A protein surface that mixes charged, polar and oily groups sets a binder a difficult task: it must cover the oily ones without leaving the others stripped of water and lacking a partner. The surface here belongs to a GNAT family acetyltransferase from Eubacteriales, and the design is an 85-residue minibinder.

Target sequence: MEFTHAFYDALPPEAAAIRQAVFVEEQGFQEEFDAIDRHALHLLLFADGRPVGTLRAFTEDGGTRWHIGRVAVIQSARQLHLGRRMMDLAEAELRRRGAAGIEVSAQCRVQPFYEKCGFTSVGEVYLDEFCPHIRMVKEL

Starting binder: GDEKLVKEIEKLHKKVKKKFEKRLKERYGFDGFEKLSPEDQILNAIVFGTPIFLRQGKKMKSKKKQRKLYEKVLKDLKKVLKILN

Co-folded model of the target and the binder:
């Protein structure tokens, strides 16, 4: 199985489709798409040319600290550890862009996934659309 | 006030959270993006929401309402532990 990837300065239709399937249809989030999508860096991961995963990254301080979110893998590819692969690809790209750190707003149930990616939780648990979340950070 | 009850909740929560995280990994895989079953959605809200409920209780002016909230949180965590065992 051959993996390729690309970064985009605008939300590609394939990334939007993956996010619709995962966050809206499977998980029930209602406000999935927002204005950040127009200015975020978007990753698409391909397996044998098929889009299988996506994430977005954005910065509001000129590129020093970046937020990664909307991490999603299609159901048929979830046993392939592609979430970690995408986080590694994004980290490498953000380092090339001069990032000093990354943060995520993680669903609490996937906190261990981000810990294995090298993130550390900060602050208190909070609700985002009735789902418990925790902020997590990784210094680069 | 109810410091002993809060400490009891925190101790049970730590145990319950560890068990629930194991169940999530076993049922939903490492990345954890699958839709949770209706039961697991309820457990998810109780287990990971406990710190929110304790913070809400700390802010309550009525000690009677605060104790009722803490007693419900403890009762719910005990039910979750029973389900996970």
């Amino acid at each position: 199985m051959e993996f390729t990837h690309a970064f985009y300065d605008a939300l590609p239709p394939e990334a939007a489709a993956i996010r619709q399937a995962v966050f809206v249809e499977e998980q029930g989030f209602q406000e999935e798409f927002d204005a950040i999508d127009r200015h975020a860096l978007h990753l698409l991961l391909f397996a044998d040319g098929r889009p299988v995963g996506t994430l977005r990254a954005f910065t509001e301080d000129g590129g020093t600290r970046w937020h990664i979110g909307r991490v999603a893998v299609i159901q048929s590819a979830r046993q392939l550890h592609l979430g970690r692969r995408m986080m590694d690809l994004a980290e490498a790209e953000l380092r090339r862009r001069g990032a000093a750190g990354i943060e995520v707003s993680a669903q609490c149930r996937v906190q261990p996934f981000y810990e294995k990616c090298g993130f550390t939780s900060v602050g208190e648990v909070y609700l985002d659309e009735f789902c418990p979340h925790i902020r997590m950070v990784k210094e680069l | 006030g109810d410091e002993k009850l809060v400490k009891e909740i925190e101790k049970l929560h730590k145990k319950v959270k560890k068990k629930f995280e194991k169940r999530l990994k076993e049922r939903y895989g490492f990345d954890g993006f699958e839709k949770l079953s209706p039961e697991d959605q309820i457990l998810n809200a109780i287990v990971f929401g406990t710190p929110i409920f304790l913070r809400q209780g700390k802010k309550m002016k009525s000690k009677k309402k605060q104790r009722k909230l803490y007693e419900k949180v403890l009762k719910d965590l005990k039910k979750v532990l029973k389900i996970l065992n």

All structures and binding outcomes below are computational estimates, and none has been measured. Every replacement is in the binder, and each step is compared with the current lead, initially the starting design.

Problem 1. The starting design cannot be placed reliably on the target, so its contacts are unknown. Does R to N at position 55, in helix 2, strengthen predicted binding?

Solution. No, predicted binding gets weaker, and R55 stays. The variant's placement is also uncertain, so contacts cannot explain the result.

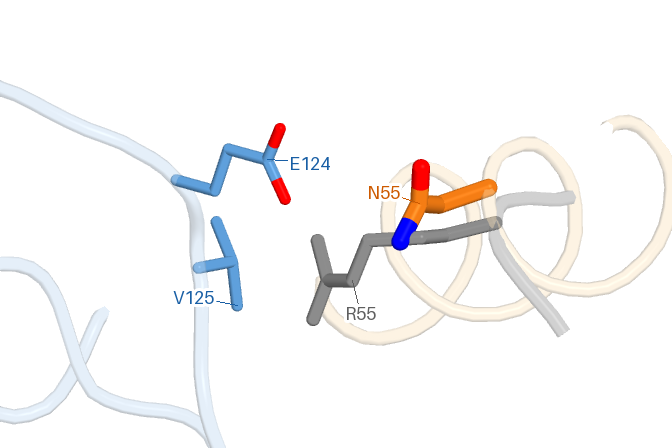
R to N at position 55 near target E124 and V125, with the old side chain gray, the new one orange and target residues blue. Only one of the repeated predictions is pictured each time, with dashes for its possible hydrogen bonds; the text goes by what most predictions agree on, which may be fewer bonds.

Problem 2. Binder K35 lies in the loop, with no known partner. Is K to R at position 35 deleterious to binding?

Solution. Yes, it is predicted to be deleterious and is dropped. The charge is conserved, and without a dependable structure the cause remains open.

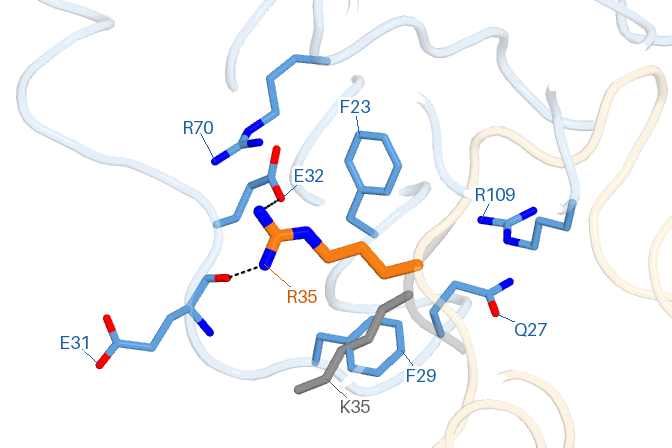
K to R at position 35 near target Q27, E31 and E32, with the old binder laid onto the new pose.

Problem 3. The contacts of binder I52, in helix 2, are likewise unknown. Can a variant with I to V at position 52 out-bind the current lead?

Solution. Yes, in the prediction it can, and it becomes the current lead. The binder now has a defined placement, with V52 against target V125, Y126 and L127. Valine is one carbon smaller and may fit this hydrophobic strand more easily.

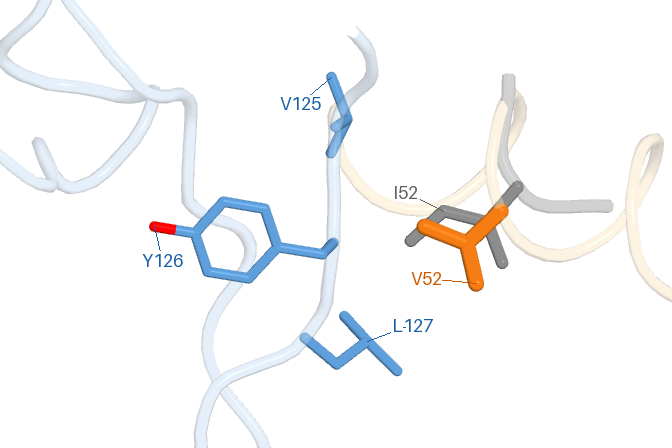
I to V at position 52, with target V125, Y126 and L127.

Problem 4. Binder A45, in helix 2, only grazes target F130 and P132. Can I order A to L at position 45 without worrying about losing binding?

Solution. Yes, binding is expected to improve, and L45 joins V52 in the current lead. The leucine rests against target L127, probably burying oily surface that alanine cannot reach.

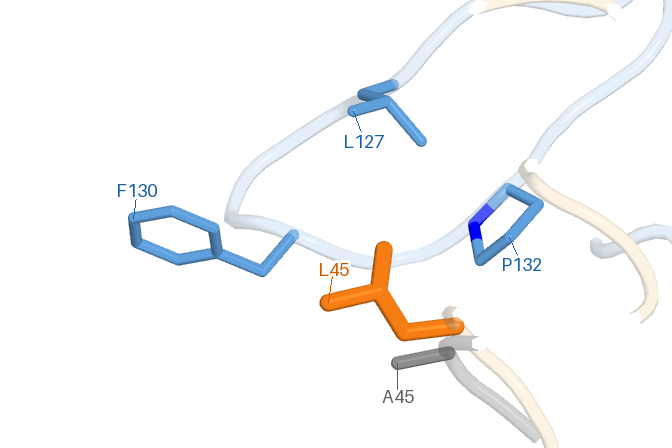
A to L at position 45, with target L127, F130 and P132.

Problem 5. In the binder's loop, L36 lies against target R109. Suppose someone swaps in L to W at position 36. Would that be an upgrade?

Solution. No, it is a large predicted downgrade, so L36 stays. The binder loses its defined placement, perhaps because the bulky indole ring cannot fit where leucine does.

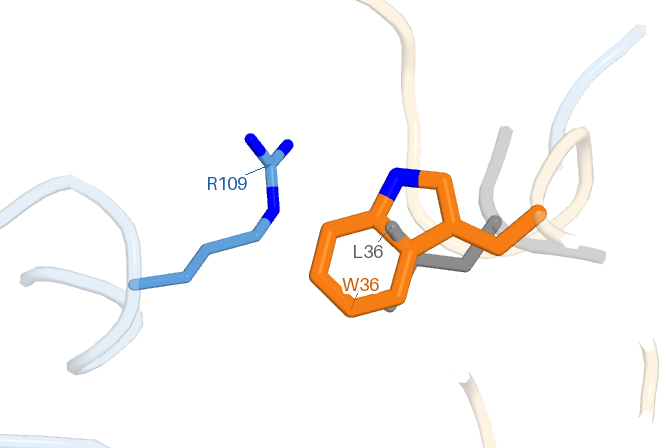
L to W at position 36, with target R109.

Problem 6. Binder F30, also in the loop, contacts target K116. Is binding worse or better with F to E at position 30?

Solution. Neither; predicted binding is about unchanged, and F30 stays. E30 forms a salt bridge with target K116, and binder E34 gains another with target R78. The cost of taking charges out of water may cancel the benefit.

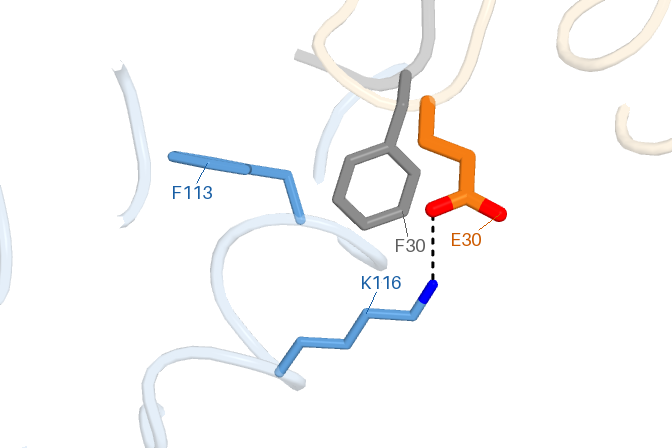
F to E at position 30, with target F113 and K116.

Problem 7. Binder D31, in the loop, touches target F113, while binder F53, in helix 2, has no consistent target partner. Do D to I at position 31 and F to R at position 53 together strengthen binding?

Solution. No, predicted binding gets far weaker, and both are dropped. No reliable complex emerges, and the loss cannot be assigned to either replacement alone.

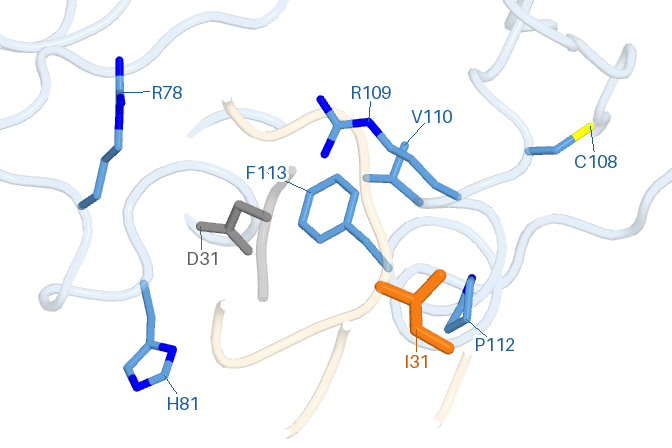
D to I at position 31, overlaid on the earlier pose, near target H81, V110 and F113.

Problem 8. Binder F30 still leans on target K116. Is F to Y at position 30 deleterious?

Solution. No, it is predicted to be neutral, and the current lead stands. Y30 only brushes target F113 and K116. Since glutamate also ties, this position seems tolerant.

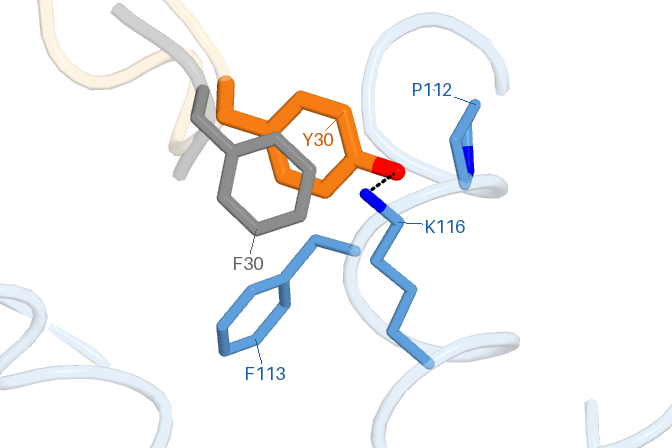
F to Y at position 30, with target P112, F113 and K116.

Problem 9. Binder F48, in helix 2, nestles against target C108, R109 and P132. Can a variant with F to Y at position 48 out-bind the current lead?

Solution. No, it ties in the prediction and is not kept. Y48 holds the same partners, and binder L45 gains contact with target F130. The ring probably does the work, with little help from the hydroxyl.

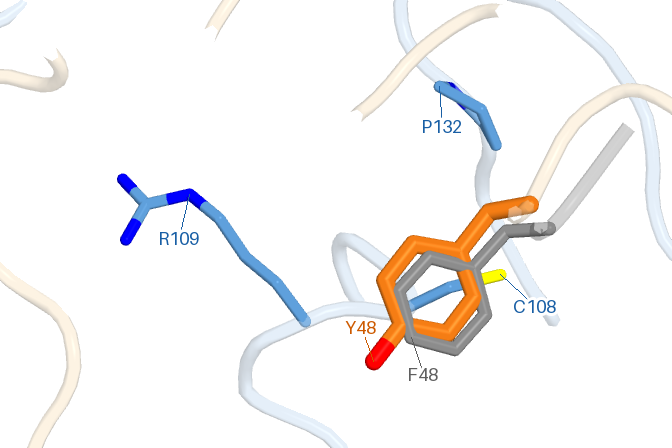
F to Y at position 48, with target C108, R109 and P132.

Problem 10. Binder L24, in helix 1, presses against target R109, to which binder E34, in the loop, makes a backbone hydrogen bond. Can I order L to R at position 24 with E to H at position 34 without losing binding?

Solution. No, binding is expected to drop sharply, and neither is kept. The placement becomes uncertain. A new arginine could repel target R109, but this step cannot separate the two replacements.

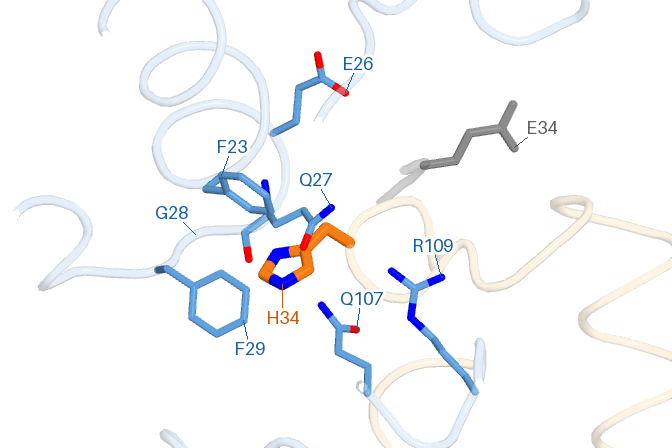
E to H at position 34, overlaid on the earlier pose, near target E26, Q27 and R109.

Problem 11. Binder R55 lies against target E124, forms a salt bridge with it and hydrogen-bonds to the backbone of target V125. Suppose someone swaps in R to G at position 55. Would that be an upgrade?

Solution. No, it is a predicted downgrade, and R55 stays. G55 makes no lasting contact, and binder F33 loses target A72, although binder L45 gains target F130. Asparagine also fares worse here, which suggests that a long, positive side chain matters.

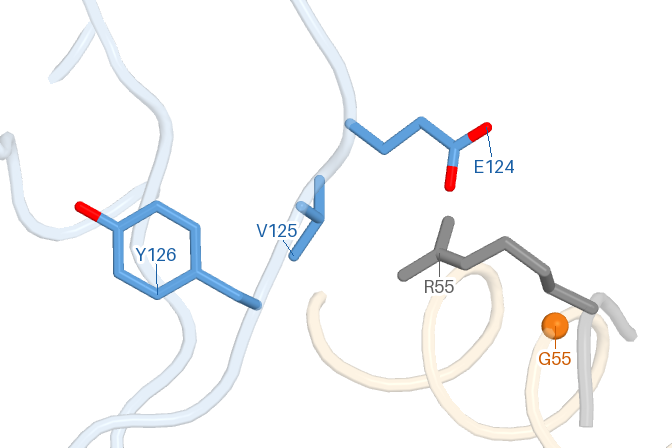
R to G at position 55, with target E124, V125 and Y126.

Problem 12. Binder R55 thus still engages target E124 and V125. Is binding worse or better with R to K at position 55?

Solution. Neither; computed binding is about the same, and the current lead stands. Lysine keeps the packing and salt bridge with target E124 but loses the hydrogen bond to V125, so the charge pair appears to matter more.

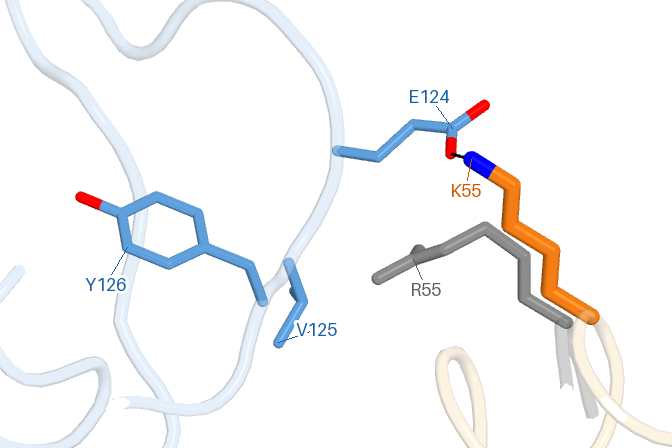
R to K at position 55, with target E124, V125 and Y126.

Problem 13. Binder L24 sits against target R109. Does L to V at position 24 strengthen binding?

Solution. No, modelled binding gets much weaker, and valine is rejected. The complex is no longer well defined. The shorter valine may fail to reach target R109, and its branching near the backbone suits a helix less well.

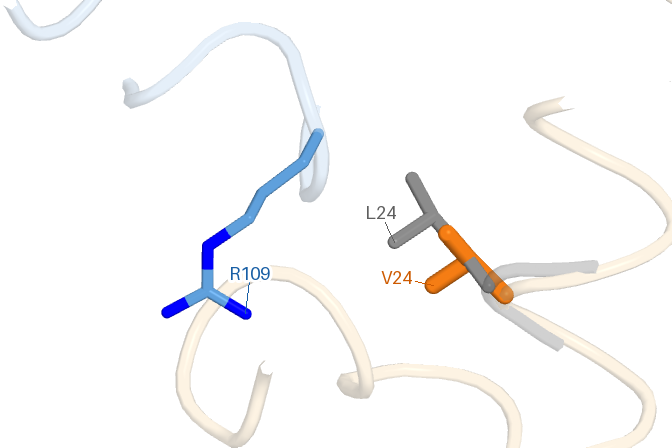
L to V at position 24, overlaid on the earlier pose, with target R109.

Problem 14. At that same contact between binder L24 and target R109, is L to K at position 24 deleterious?

Solution. Yes, it is predicted to be strongly deleterious, so L24 stays. Again no trustworthy placement results. Repulsion could contribute but cannot explain valine, so the likelier common cause is the loss of leucine's hydrophobic fit.

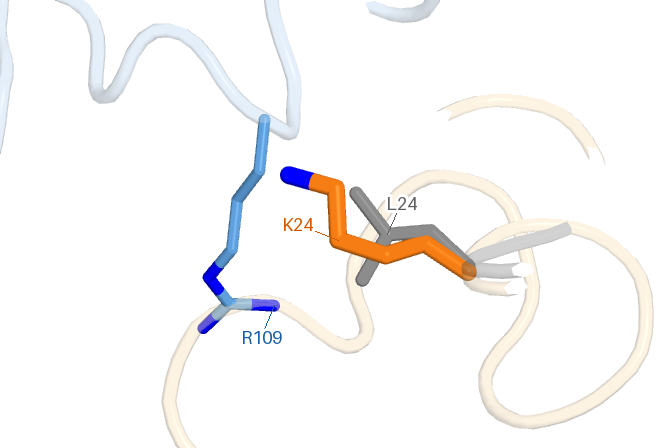
L to K at position 24, overlaid on the earlier pose, with target R109.

Problem 15. Binder G32, in the loop, makes a backbone hydrogen bond to target R109. Can a variant with G to N at position 32 out-bind the current lead?

Solution. No, it is a predicted tie and is not adopted. N32 loses that bond and merely skims target R78, R109 and V110. Binder F33 gains target V110 but gives up target A72, V73 and a backbone hydrogen bond to R78. The contacts do not explain why these losses cost so little.

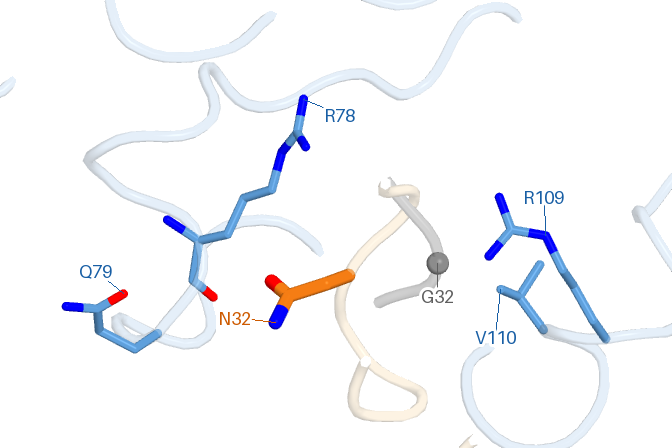
G to N at position 32, with target R78, Q79, R109 and V110.

Problem 16. Binder G32 retains its backbone bond to target R109, and binder K35 touches target E26. Can I order G to Y at position 32 with K to P at position 35 without worrying about losing binding?

Solution. Yes, binding is expected to improve, and both enter the current lead. Y32 keeps the backbone bond and adds packing against target V110 and P112, while P35 still meets target E26. Binder D31 gains a hydrogen bond to the backbone of target Q79, and binder E34 a salt bridge with target R78. The ring may bury more surface and proline may stiffen the loop, but neither is tested alone.

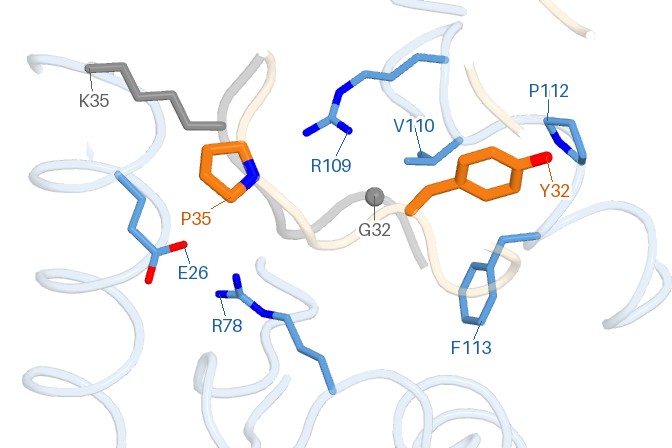
G to Y at position 32 and K to P at position 35, with target E26, R109, V110 and P112.

The best design overall carries I to V at position 52, A to L at position 45, G to Y at position 32 and K to P at position 35. It is predicted to bind far better than the start, with a confidently modelled interface.

Final binder: GDEKLVKEIEKLHKKVKKKFEKRLKERYGFDYFEPLSPEDQILNLIVFGTPVFLRQGKKMKSKKKQRKLYEKVLKDLKKVLKILN

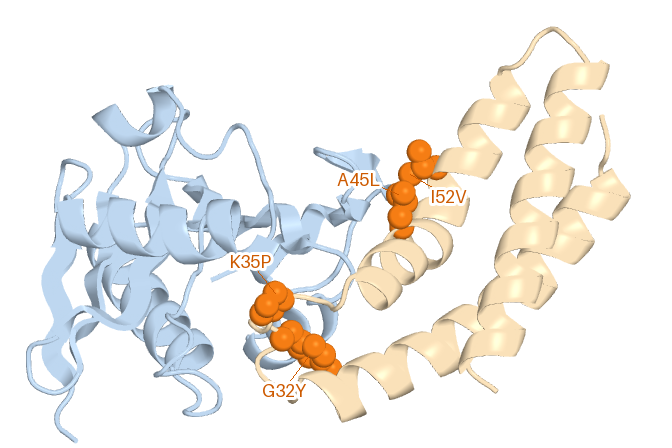
The whole final complex, with the target pale blue, the binder pale orange and side chains that differ from the start as orange spheres.

The predictions favor a binder whose helix 2 lays fitted hydrophobic side chains along the target's strands: valine at position 52 against target V125 to L127, and leucine at 45 against target L127. Position 48 accepts either phenylalanine or tyrosine beside target C108, R109 and P132, and position 55 does best with arginine or lysine facing target E124.

Around target R109, they favor leucines at binder positions 24 and 36, and a loop carrying tyrosine at 32 together with proline at 35. In the final model, binder F33 also fits against target V71, V73, R78 and G83, while binder D31 and E34 supply polar links. Position 30 is more forgiving, though a salt bridge there brings no predicted gain.

They disfavor valine or lysine at 24, tryptophan at 36, asparagine or glycine at 55 and, at least in the starting design, arginine at 35. Isoleucine at 31 with arginine at 53, and arginine at 24 with histidine at 34, are also pairs to avoid.